Student: What is the target, and where does the binder sit?

Tutor: It is a DUF4440 domain-containing protein from a Saprospiraceae bacterium. The site is mostly beta strands and neighboring loops, facing the first and third helices of an 85-residue minibinder. Every structure and binding outcome here comes from computation rather than experiment.

Student: The target sequence is: MNTRLFYLIAIICFSLLSPASGQESDRVRTEIEDLLSMQSEAWNKGDIEGFMQTYWDQDELQFLSKSGPTFGYQNTLQNYYKRYPDRQSMGQLTFNVISLNKRSRKVYSLIGRYHLERVGIDNLEGYFLLILQKIRGHWKIVADSTH

The starting binder, our first parent, is: DEEDDDQFEAIYALAMTLLEAIIDIIRSGGGDPEELRELARELVRLIARVRKAEEDGDDDFELTEEDKRLLQDAFQALVRYLANQ

Folding the sequences together gives this model.
């Protein structure tokens, strides 16, 4: 084993044992879970624009669904209005987080499952993948794949 | 610090997350291995192009329609696997 490889192994082991790294992960998890709670609370009041506050407000926002890709905040907002035209269609939203992984200091990926409980029409449920980025001190959804 | 909203990091994170998911599905024996390996190869190529564009400072980089379809297909493979667990 050469010296360069030994140093790489030691750095990885030290980082994995660091208590500060664990505390940072717990804090970010709480912040992202709070973001999801704010998002579902807005949805459950019928407030699609409040729901959208969690999304990155730029043309570069990427949203991928069964219907195909949508780009930009405004286009995504309009697609939500088209797909969910009334309170019955919006239903009551709940989330379950399957995984949350750090990609960098300011970028996380989240895989989850959603459930829409609806009265008088079929419930909806599926999976989603979010890329979350901390932008100017706030976590924002910069990519959303929902199926 | 006003450059914290780098689109390359978001695209890279999305493609890497899907690549790791596809590899995990292959290792578990899920799905069609030829389809999954091709998705993985295409994701590796996309990741390399994104990394190169970032290194070159290409502020005009955009995902192609083929790139977007690749990301959709990879996510659908993940969804099929999760739904069958």
């Amino acid at each position: 084993m050469n010296t360069r490889l030994f140093y790489l192994i030691a750095i990885i082991c030290f980082s994995l044992l660091s208590p500060a790294s664990g505390q940072e992960s717990d804090r970010v998890r709480t912040e992202i879970e709070d973001l999801l709670s704010m998002q579902s609370e807005a949805w459950n009041k019928g407030d699609i624009e409040g729901f959208m506050q969690t999304y990155w407000d730029q043309d570069e926002l990427q949203f991928l669904s069964k219907s195909g890709p949508t780009f930009g905040y405004q286009n995504t907002l309009q697609n939500y209005y088209k797909r969910y035209p009334d309170r019955q269609s919006m239903g009551q939203l709940t989330f379950n987080v399957i995984s949350l992984n750090k990609r960098s200091r300011k970028v996380y990926s989240l895989i989850g499952r959603y459930h829409l409980e609806r009265v008088g029409i079929d419930n909806l449920e599926g999976y989603f993948l979010l890329i979350l980025q901390k932008i100017r001190g706030h976590w924002k959804i910069v990519a959303d794949s929902t199926h | 610090d006003e450059e914290d909203d780098d689109q390359f990091e978001a695209i890279y994170a999305l493609a890497m997350t899907l690549l790791e998911a596809i590899i995990d599905i292959i290792r578990s024996g899920g799905g069609d291995p030829e389809e999954l390996r091709e998705l993985a190869r295409e994701l590796v190529r996309l990741i390399a192009r994104v990394r190169k564009a970032e290194e070159d400072g290409d502020d005009d980089f955009e995902l192609t329609e083929e790139d977007k379809r690749l990301l959709q297909d990879a996510f659908q493979a993940l969804v099929r696997y999760l739904a069958n667990q």

Estimate whether V79L improves, impairs or maintains binding.

Tutor: It likely impairs it severely. Val79, in the binder's third helix, rests against target Tyr127 and His147. With leucine, no reliable complex emerges, which suggests the longer side chain lacks room between those rings.

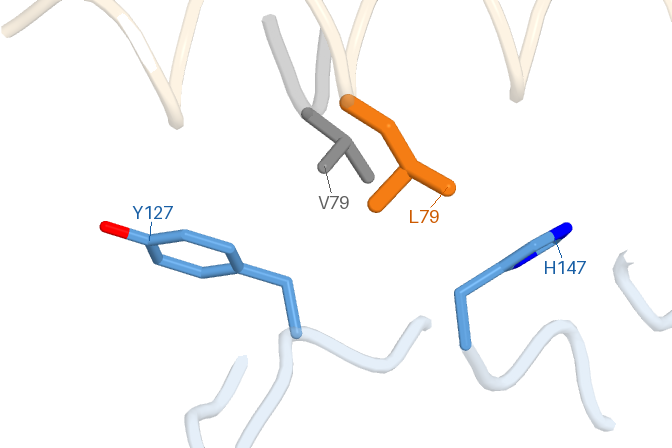
V79L beside target Tyr127 and His147, with the old side chain gray, the new one orange and target residues blue. Here and below, any dashes link polar atoms that lie close in one sampled model; the description keeps to bonds found in a majority of the models.

Student: Is E2F/Q76P/L82V harmful or helpful?

Tutor: Very harmful, the prediction says, with no trustworthy pose. In the parent, Glu2 grazes target Arg136, Gln76 lies against target His147, and Leu82 packs on target Tyr127 and hydrogen bonds to it through its own backbone. Proline disrupts helices, making it a suspect, but the three changes can't be separated.

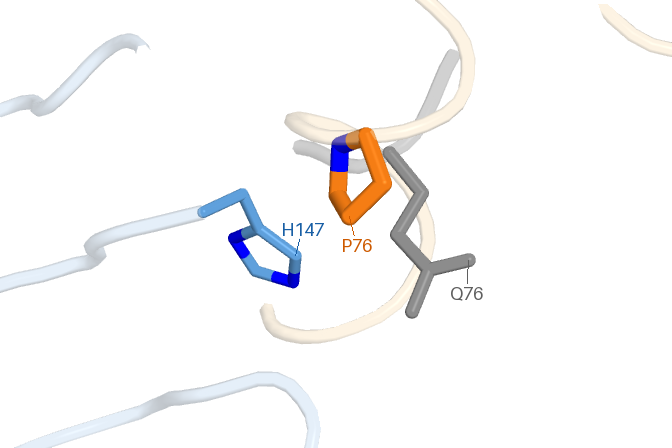
Q76P beside target His147.

Student: Does Q76H compromise binding relative to the parent?

Tutor: No, it is predicted to match it. Histidine leans on target His147 as glutamine does, so the ring seems to add little. The parent stays.

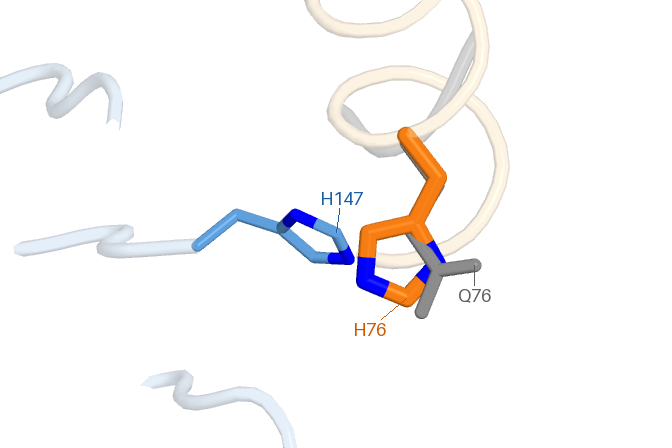
Q76H beside target His147.

Student: Would you keep the T17Y variant or drop it?

Tutor: Drop it; predicted binding suffers badly. Thr17, in the binder's first helix, hydrogen bonds to target Arg103 and Ser109 and nestles against Ser109 and Leu129. Tyrosine yields no dependable pose. This spot probably needs a small polar group, and tyrosine carries its hydroxyl far out on a bulky ring.

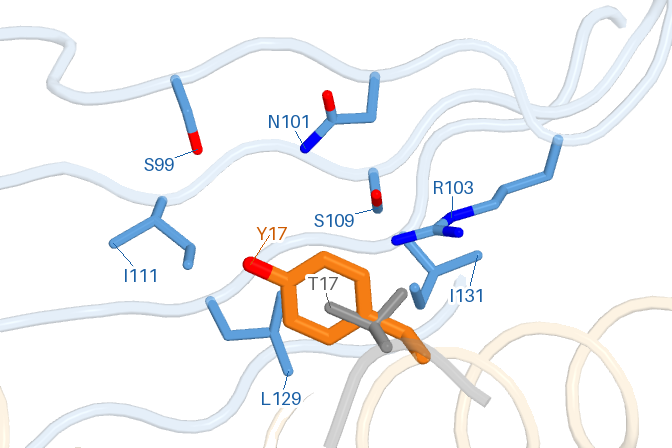
T17Y among target residues including Arg103, Ser109 and Leu129.

Student: Which direction does binding move with F75Y?

Tutor: Sharply downward in the model, which no longer places the binder with confidence. Binder Phe75 is surrounded by target Tyr127, Phe128, Leu129, Ser145, Thr146 and His147. Tyrosine adds only a hydroxyl, so I infer a pocket with no room or bonding partner for it.

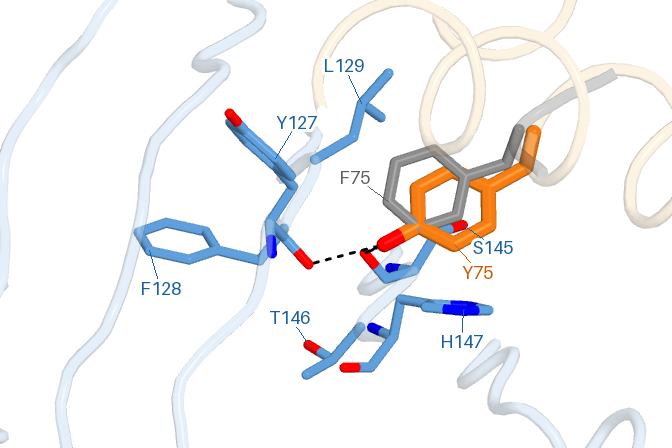
F75Y with target Tyr127, Phe128, Leu129, Ser145, Thr146 and His147.

Student: What's your estimate for D6I: improved, impaired or maintained?

Tutor: Likely much improved. Near the start of the first helix, Asp6 hardly reaches target Gln133, whereas isoleucine packs against target Trp56, Gln133, Ile135 and Val142. That largely nonpolar patch plausibly prefers hydrocarbon to a charge. Binder Glu3 and Gln7 also gain contacts, though Glu9 and Leu82 lose hydrogen bonds. This becomes the parent.

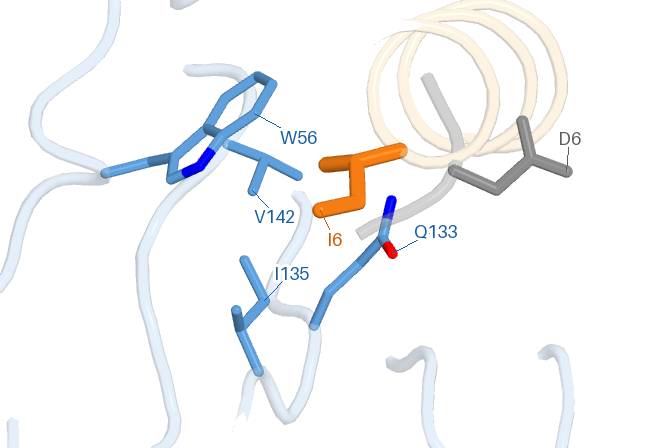
D6I with target Trp56, Gln133, Ile135 and Val142.

Student: Is I11S/L14M helpful or harmful?

Tutor: Helpful, going by the prediction. In the first helix, Ser11 hydrogen bonds to target Gln62, which isoleucine only brushes. Met14 keeps leucine's contacts with target Leu129 and Ile131, and its longer, flexible chain also reaches Ala143 and Ser145. Either change could be responsible, and both carry forward.

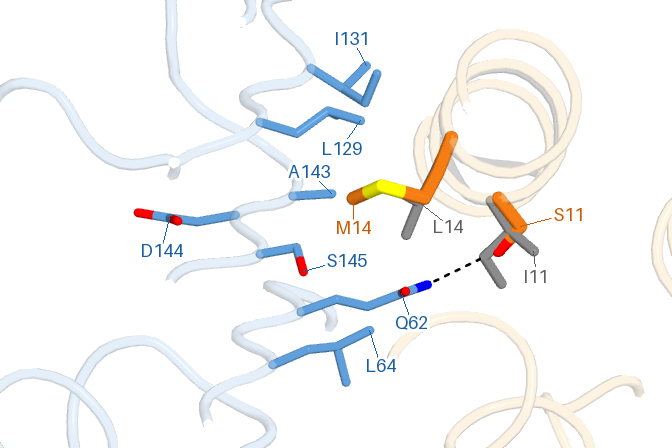
L14M and I11S with target residues including Gln62, Leu129, Ile131, Ala143 and Ser145.

Student: Does Y12H/Q76E compromise binding?

Tutor: No, computed binding is about equal, so the parent stands. Binder position 12 has no lasting target contact with either ring, and position 76 now only skims target His147, whether glutamine or glutamate. Neither seems to bear much load.

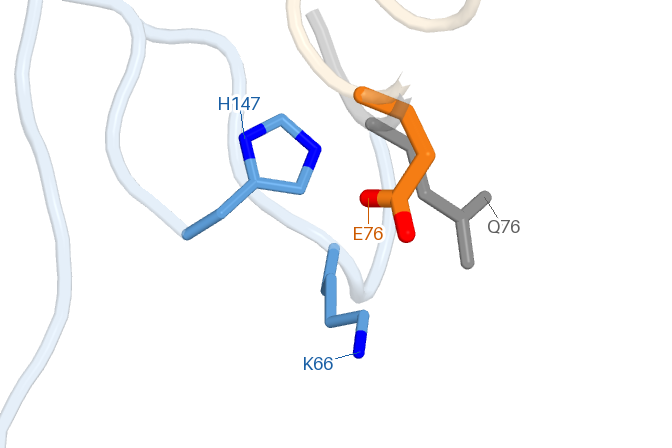
Q76E near target Lys66 and His147.

Student: Would you keep Q7R/K68Y/Q72I or drop it?

Tutor: Keep it as the new parent; predicted binding improves. Arg7 lies against target Glu60, as glutamine does. In the third helix, Tyr68 retains lysine's contacts with target Pro69 and Phe71, adds Leu64 and hydrogen bonds to Gln62. Ile72 trades a hydrogen bond to the target's Ser65 backbone for packing on Leu64, Ser65 and Gly68. Covering Leu64 may help, but no single change can claim the gain.

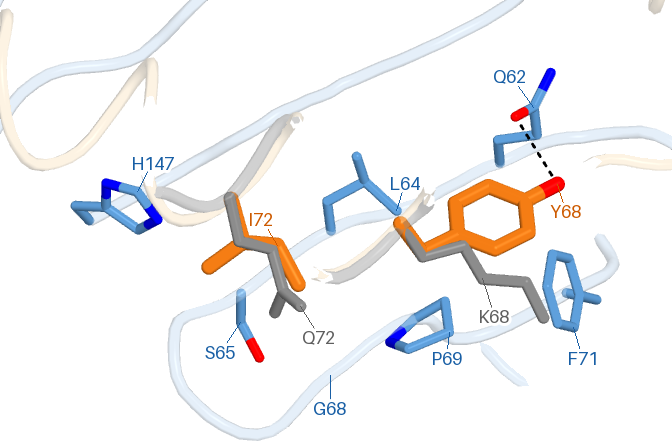
Q72I and K68Y with target residues including Gln62, Leu64, Ser65, Pro69 and Phe71.

Student: Which way does binding move with E2D/E20D/Y68F?

Tutor: Nowhere; the prediction stays flat, and the parent remains. Asp2 loses the salt bridge that Glu2 now makes with target Arg136, while Asp20 preserves the one to target Arg103. Phe68 gives up the hydrogen bond to target Gln62 but keeps the ring packing. Both lost bonds look dispensable, unless the changes offset each other.

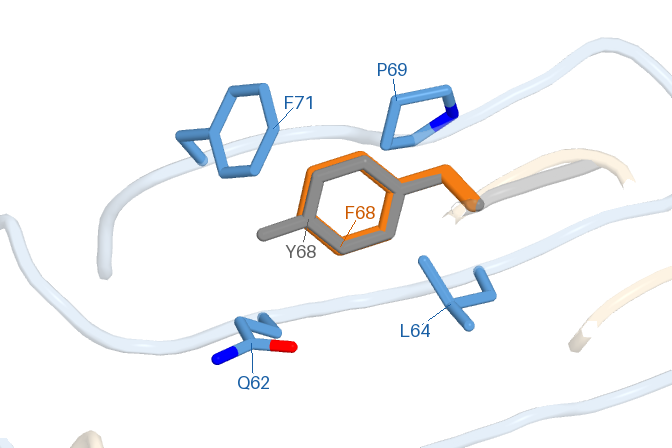
Y68F with target Gln62, Leu64, Pro69 and Phe71.

Student: Estimate whether E3N improves, impairs or maintains binding.

Tutor: It likely maintains it. Like glutamate, Asn3 touches target Trp56, Gln58 and Glu60, and it adds hydrogen bonds to the last two. Near the helix tip, those may merely replace bonds to water. The change isn't kept.

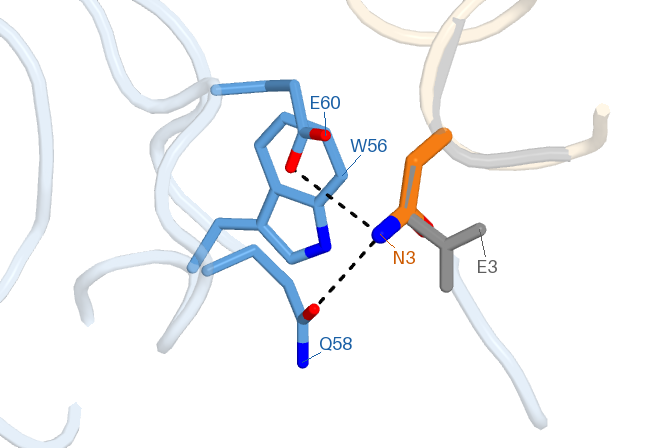
E3N with target Trp56, Gln58 and Glu60.

Student: Is M16E harmful or helpful?

Tutor: Neither, apparently, in the model. Methionine and glutamate at this first-helix position both just graze target Arg103. An opposite charge nearby seems to earn nothing without a salt bridge, so Met16 stays.

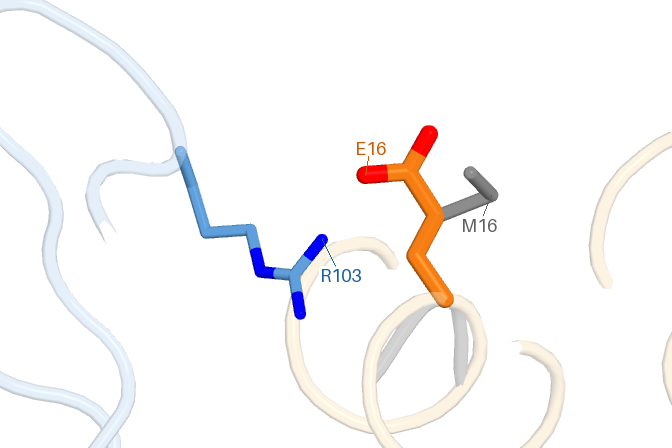
M16E near target Arg103.

Student: Does D4E/I6M/L82A compromise binding relative to the parent?

Tutor: Yes, it is predicted to compromise it. Glu4 escapes aspartate's like-charge approach to target Glu60, but Met6 loses target Val142, and binder Glu2 and Glu3 shed contacts too. Ala82 still touches target Tyr127, with a smaller side chain. Looser packing at either end could explain the loss, and the parent stays.

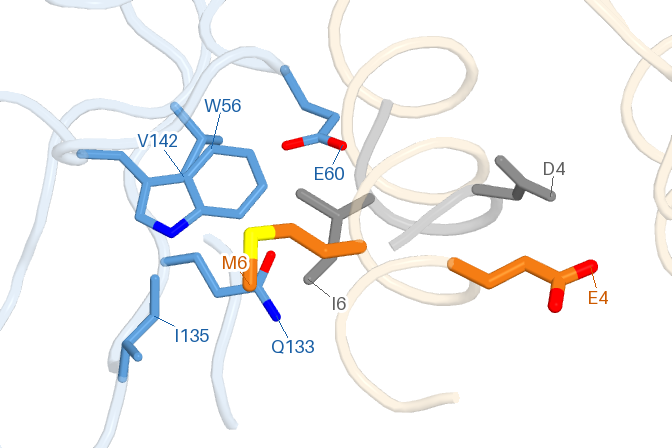
I6M and D4E with target Trp56, Glu60, Gln133, Ile135 and Val142.

Student: Would you keep the Q76S variant or drop it?

Tutor: Either way; predicted binding doesn't shift, so Gln76 remains. In this parent it rests on target Lys66, while serine hydrogen bonds to target His147 instead. As with histidine and glutamate, the position seems tolerant of polar side chains.

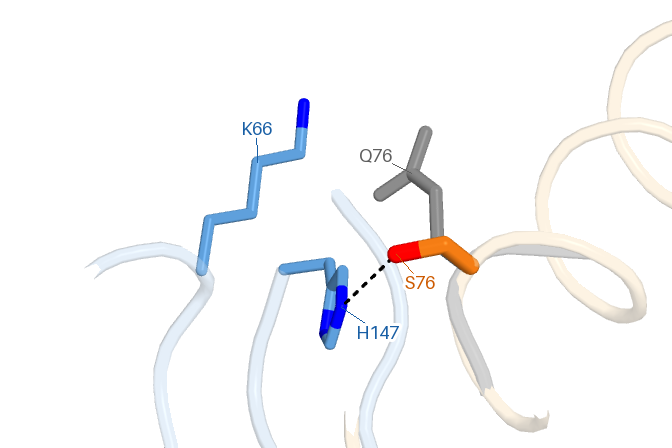
Q76S near target Lys66 and His147.

Student: Which direction does binding move with T17I/R27A/L82P?

Tutor: Steeply downward, as computed. Ile17 still touches target Leu129 but has no hydroxyl to bond with Arg103 and Ser109. Pro82 loses target Tyr127 and may distort the helix end. Binder position 27 has no steady contact before or after. The result fits a need for threonine at 17, though proline could share the blame.

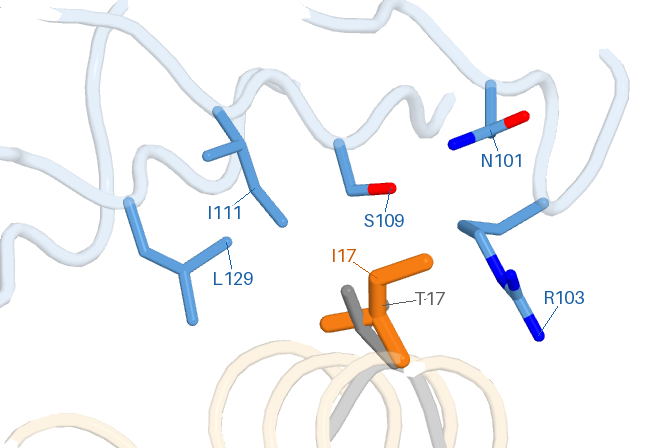
T17I with target residues including Arg103, Ser109 and Leu129, the old binder overlaid on the new pose.

Student: Estimate the effect of combining E3N/Q76S.

Tutor: It likely maintains binding. Asn3 again hydrogen bonds to target Gln58 and Glu60, and Ser76 swaps target Lys66 for a bond to His147. Even together, these extra bonds bring no predicted gain, so the parent is unchanged.

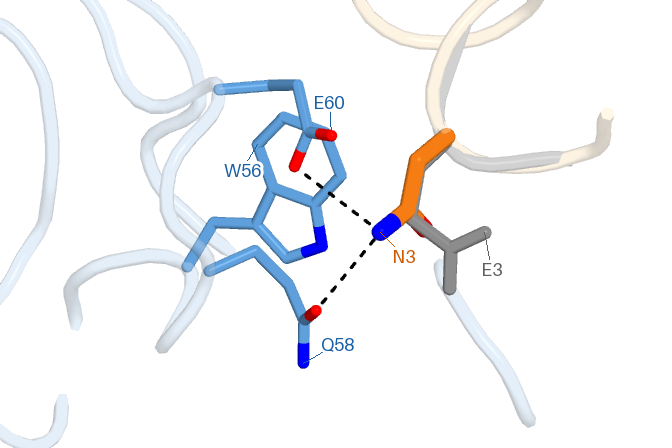
E3N alongside target Trp56, Gln58 and Glu60.

Student: Is D4E/I6E/L18F harmful or helpful?

Tutor: Very harmful, by the prediction. Glu6 loses target Val142 and brings a charge back beside Trp56 and Ile135, a plausible cause. Phe18 contacts target Leu129 as leucine does, though with more bulk. Glu4 again leaves target Glu60, and binder Glu2 and Glu3 again lose contacts. D4E appears in both this setback and the I6M one, so it can't be cleared.

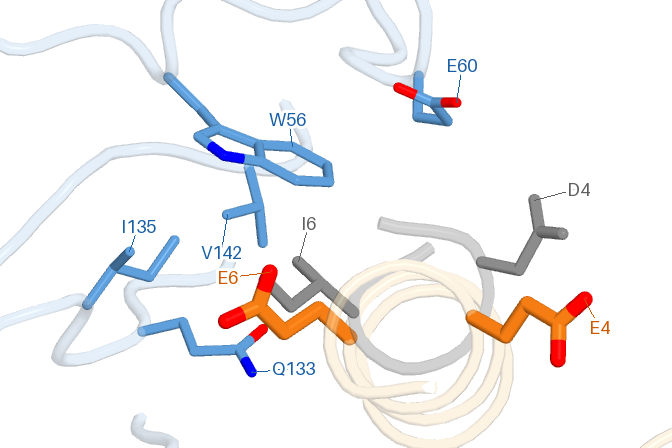
I6E and D4E with target Trp56, Glu60, Gln133, Ile135 and Val142.

Student: Does R7N/L18V/L78W compromise binding?

Tutor: Yes, modelled binding is weaker. Asn7 replaces packing on target Glu60 with a hydrogen bond to its backbone. In the third helix, Trp78 presses on target Ile111 and Tyr127, where leucine scarcely reaches Ile111. However, the shorter Val18 nearly loses target Leu129, binder Met14 loses it altogether, and Ser11 no longer bonds to target Gln62. Uncovering Leu129 may outweigh the new contacts, so the parent stays.

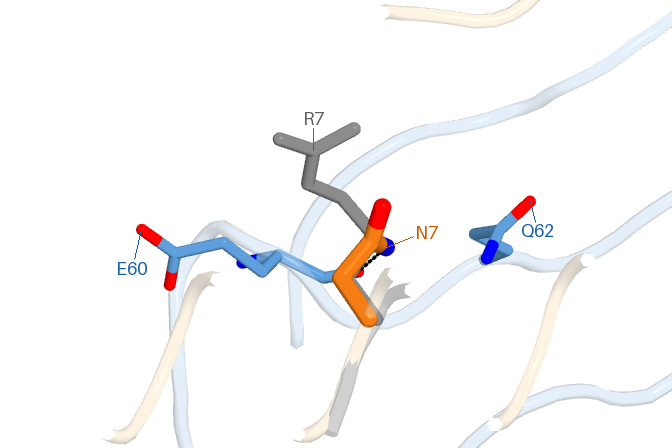
R7N near target Glu60 and Gln62, the old binder overlaid on the new pose.

Student: Which design comes out best overall?

Tutor: The one carrying D6I/Q7R/I11S/L14M/K68Y/Q72I, with a confidently modelled interface and far better predicted binding than the start. Its sequence is: DEEDDIRFEASYAMAMTLLEAIIDIIRSGGGDPEELRELARELVRLIARVRKAEEDGDDDFELTEEDYRLLIDAFQALVRYLANQ

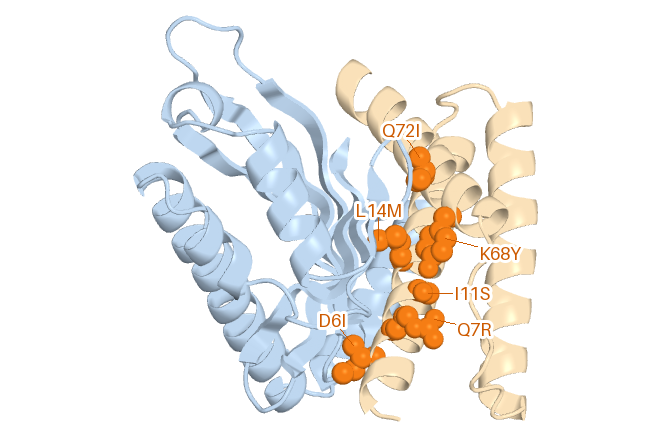
The whole final complex, target pale blue and binder pale orange, with side chains that differ from the start as orange spheres.

Student: So what does this target want from a binder?

Tutor: The predictions favor closely fitted nonpolar side chains with a few well-placed polar ones. In the binder's first helix, that means isoleucine at 6 on the target's Trp56, Ile135 and Val142 patch, and a small hydrogen-bonding threonine at 17 beside target Arg103 and Ser109. In the third helix, it means phenylalanine at 75 and compact valine at 79, against target Tyr127 and His147.

With support only from grouped changes, they also favor Met14 and Leu18 over target Leu129, Ser11 by target Gln62, and an aromatic ring at 68 with Ile72 over target Leu64. Binder positions 3, 12, 16 and 76 appear tolerant, and extra hydrogen bonds at 3 and 76 add nothing evident. The predictions argue against extra bulk at 17, 75 or 79, a negative charge at 6 and, less certainly, proline in the third helix.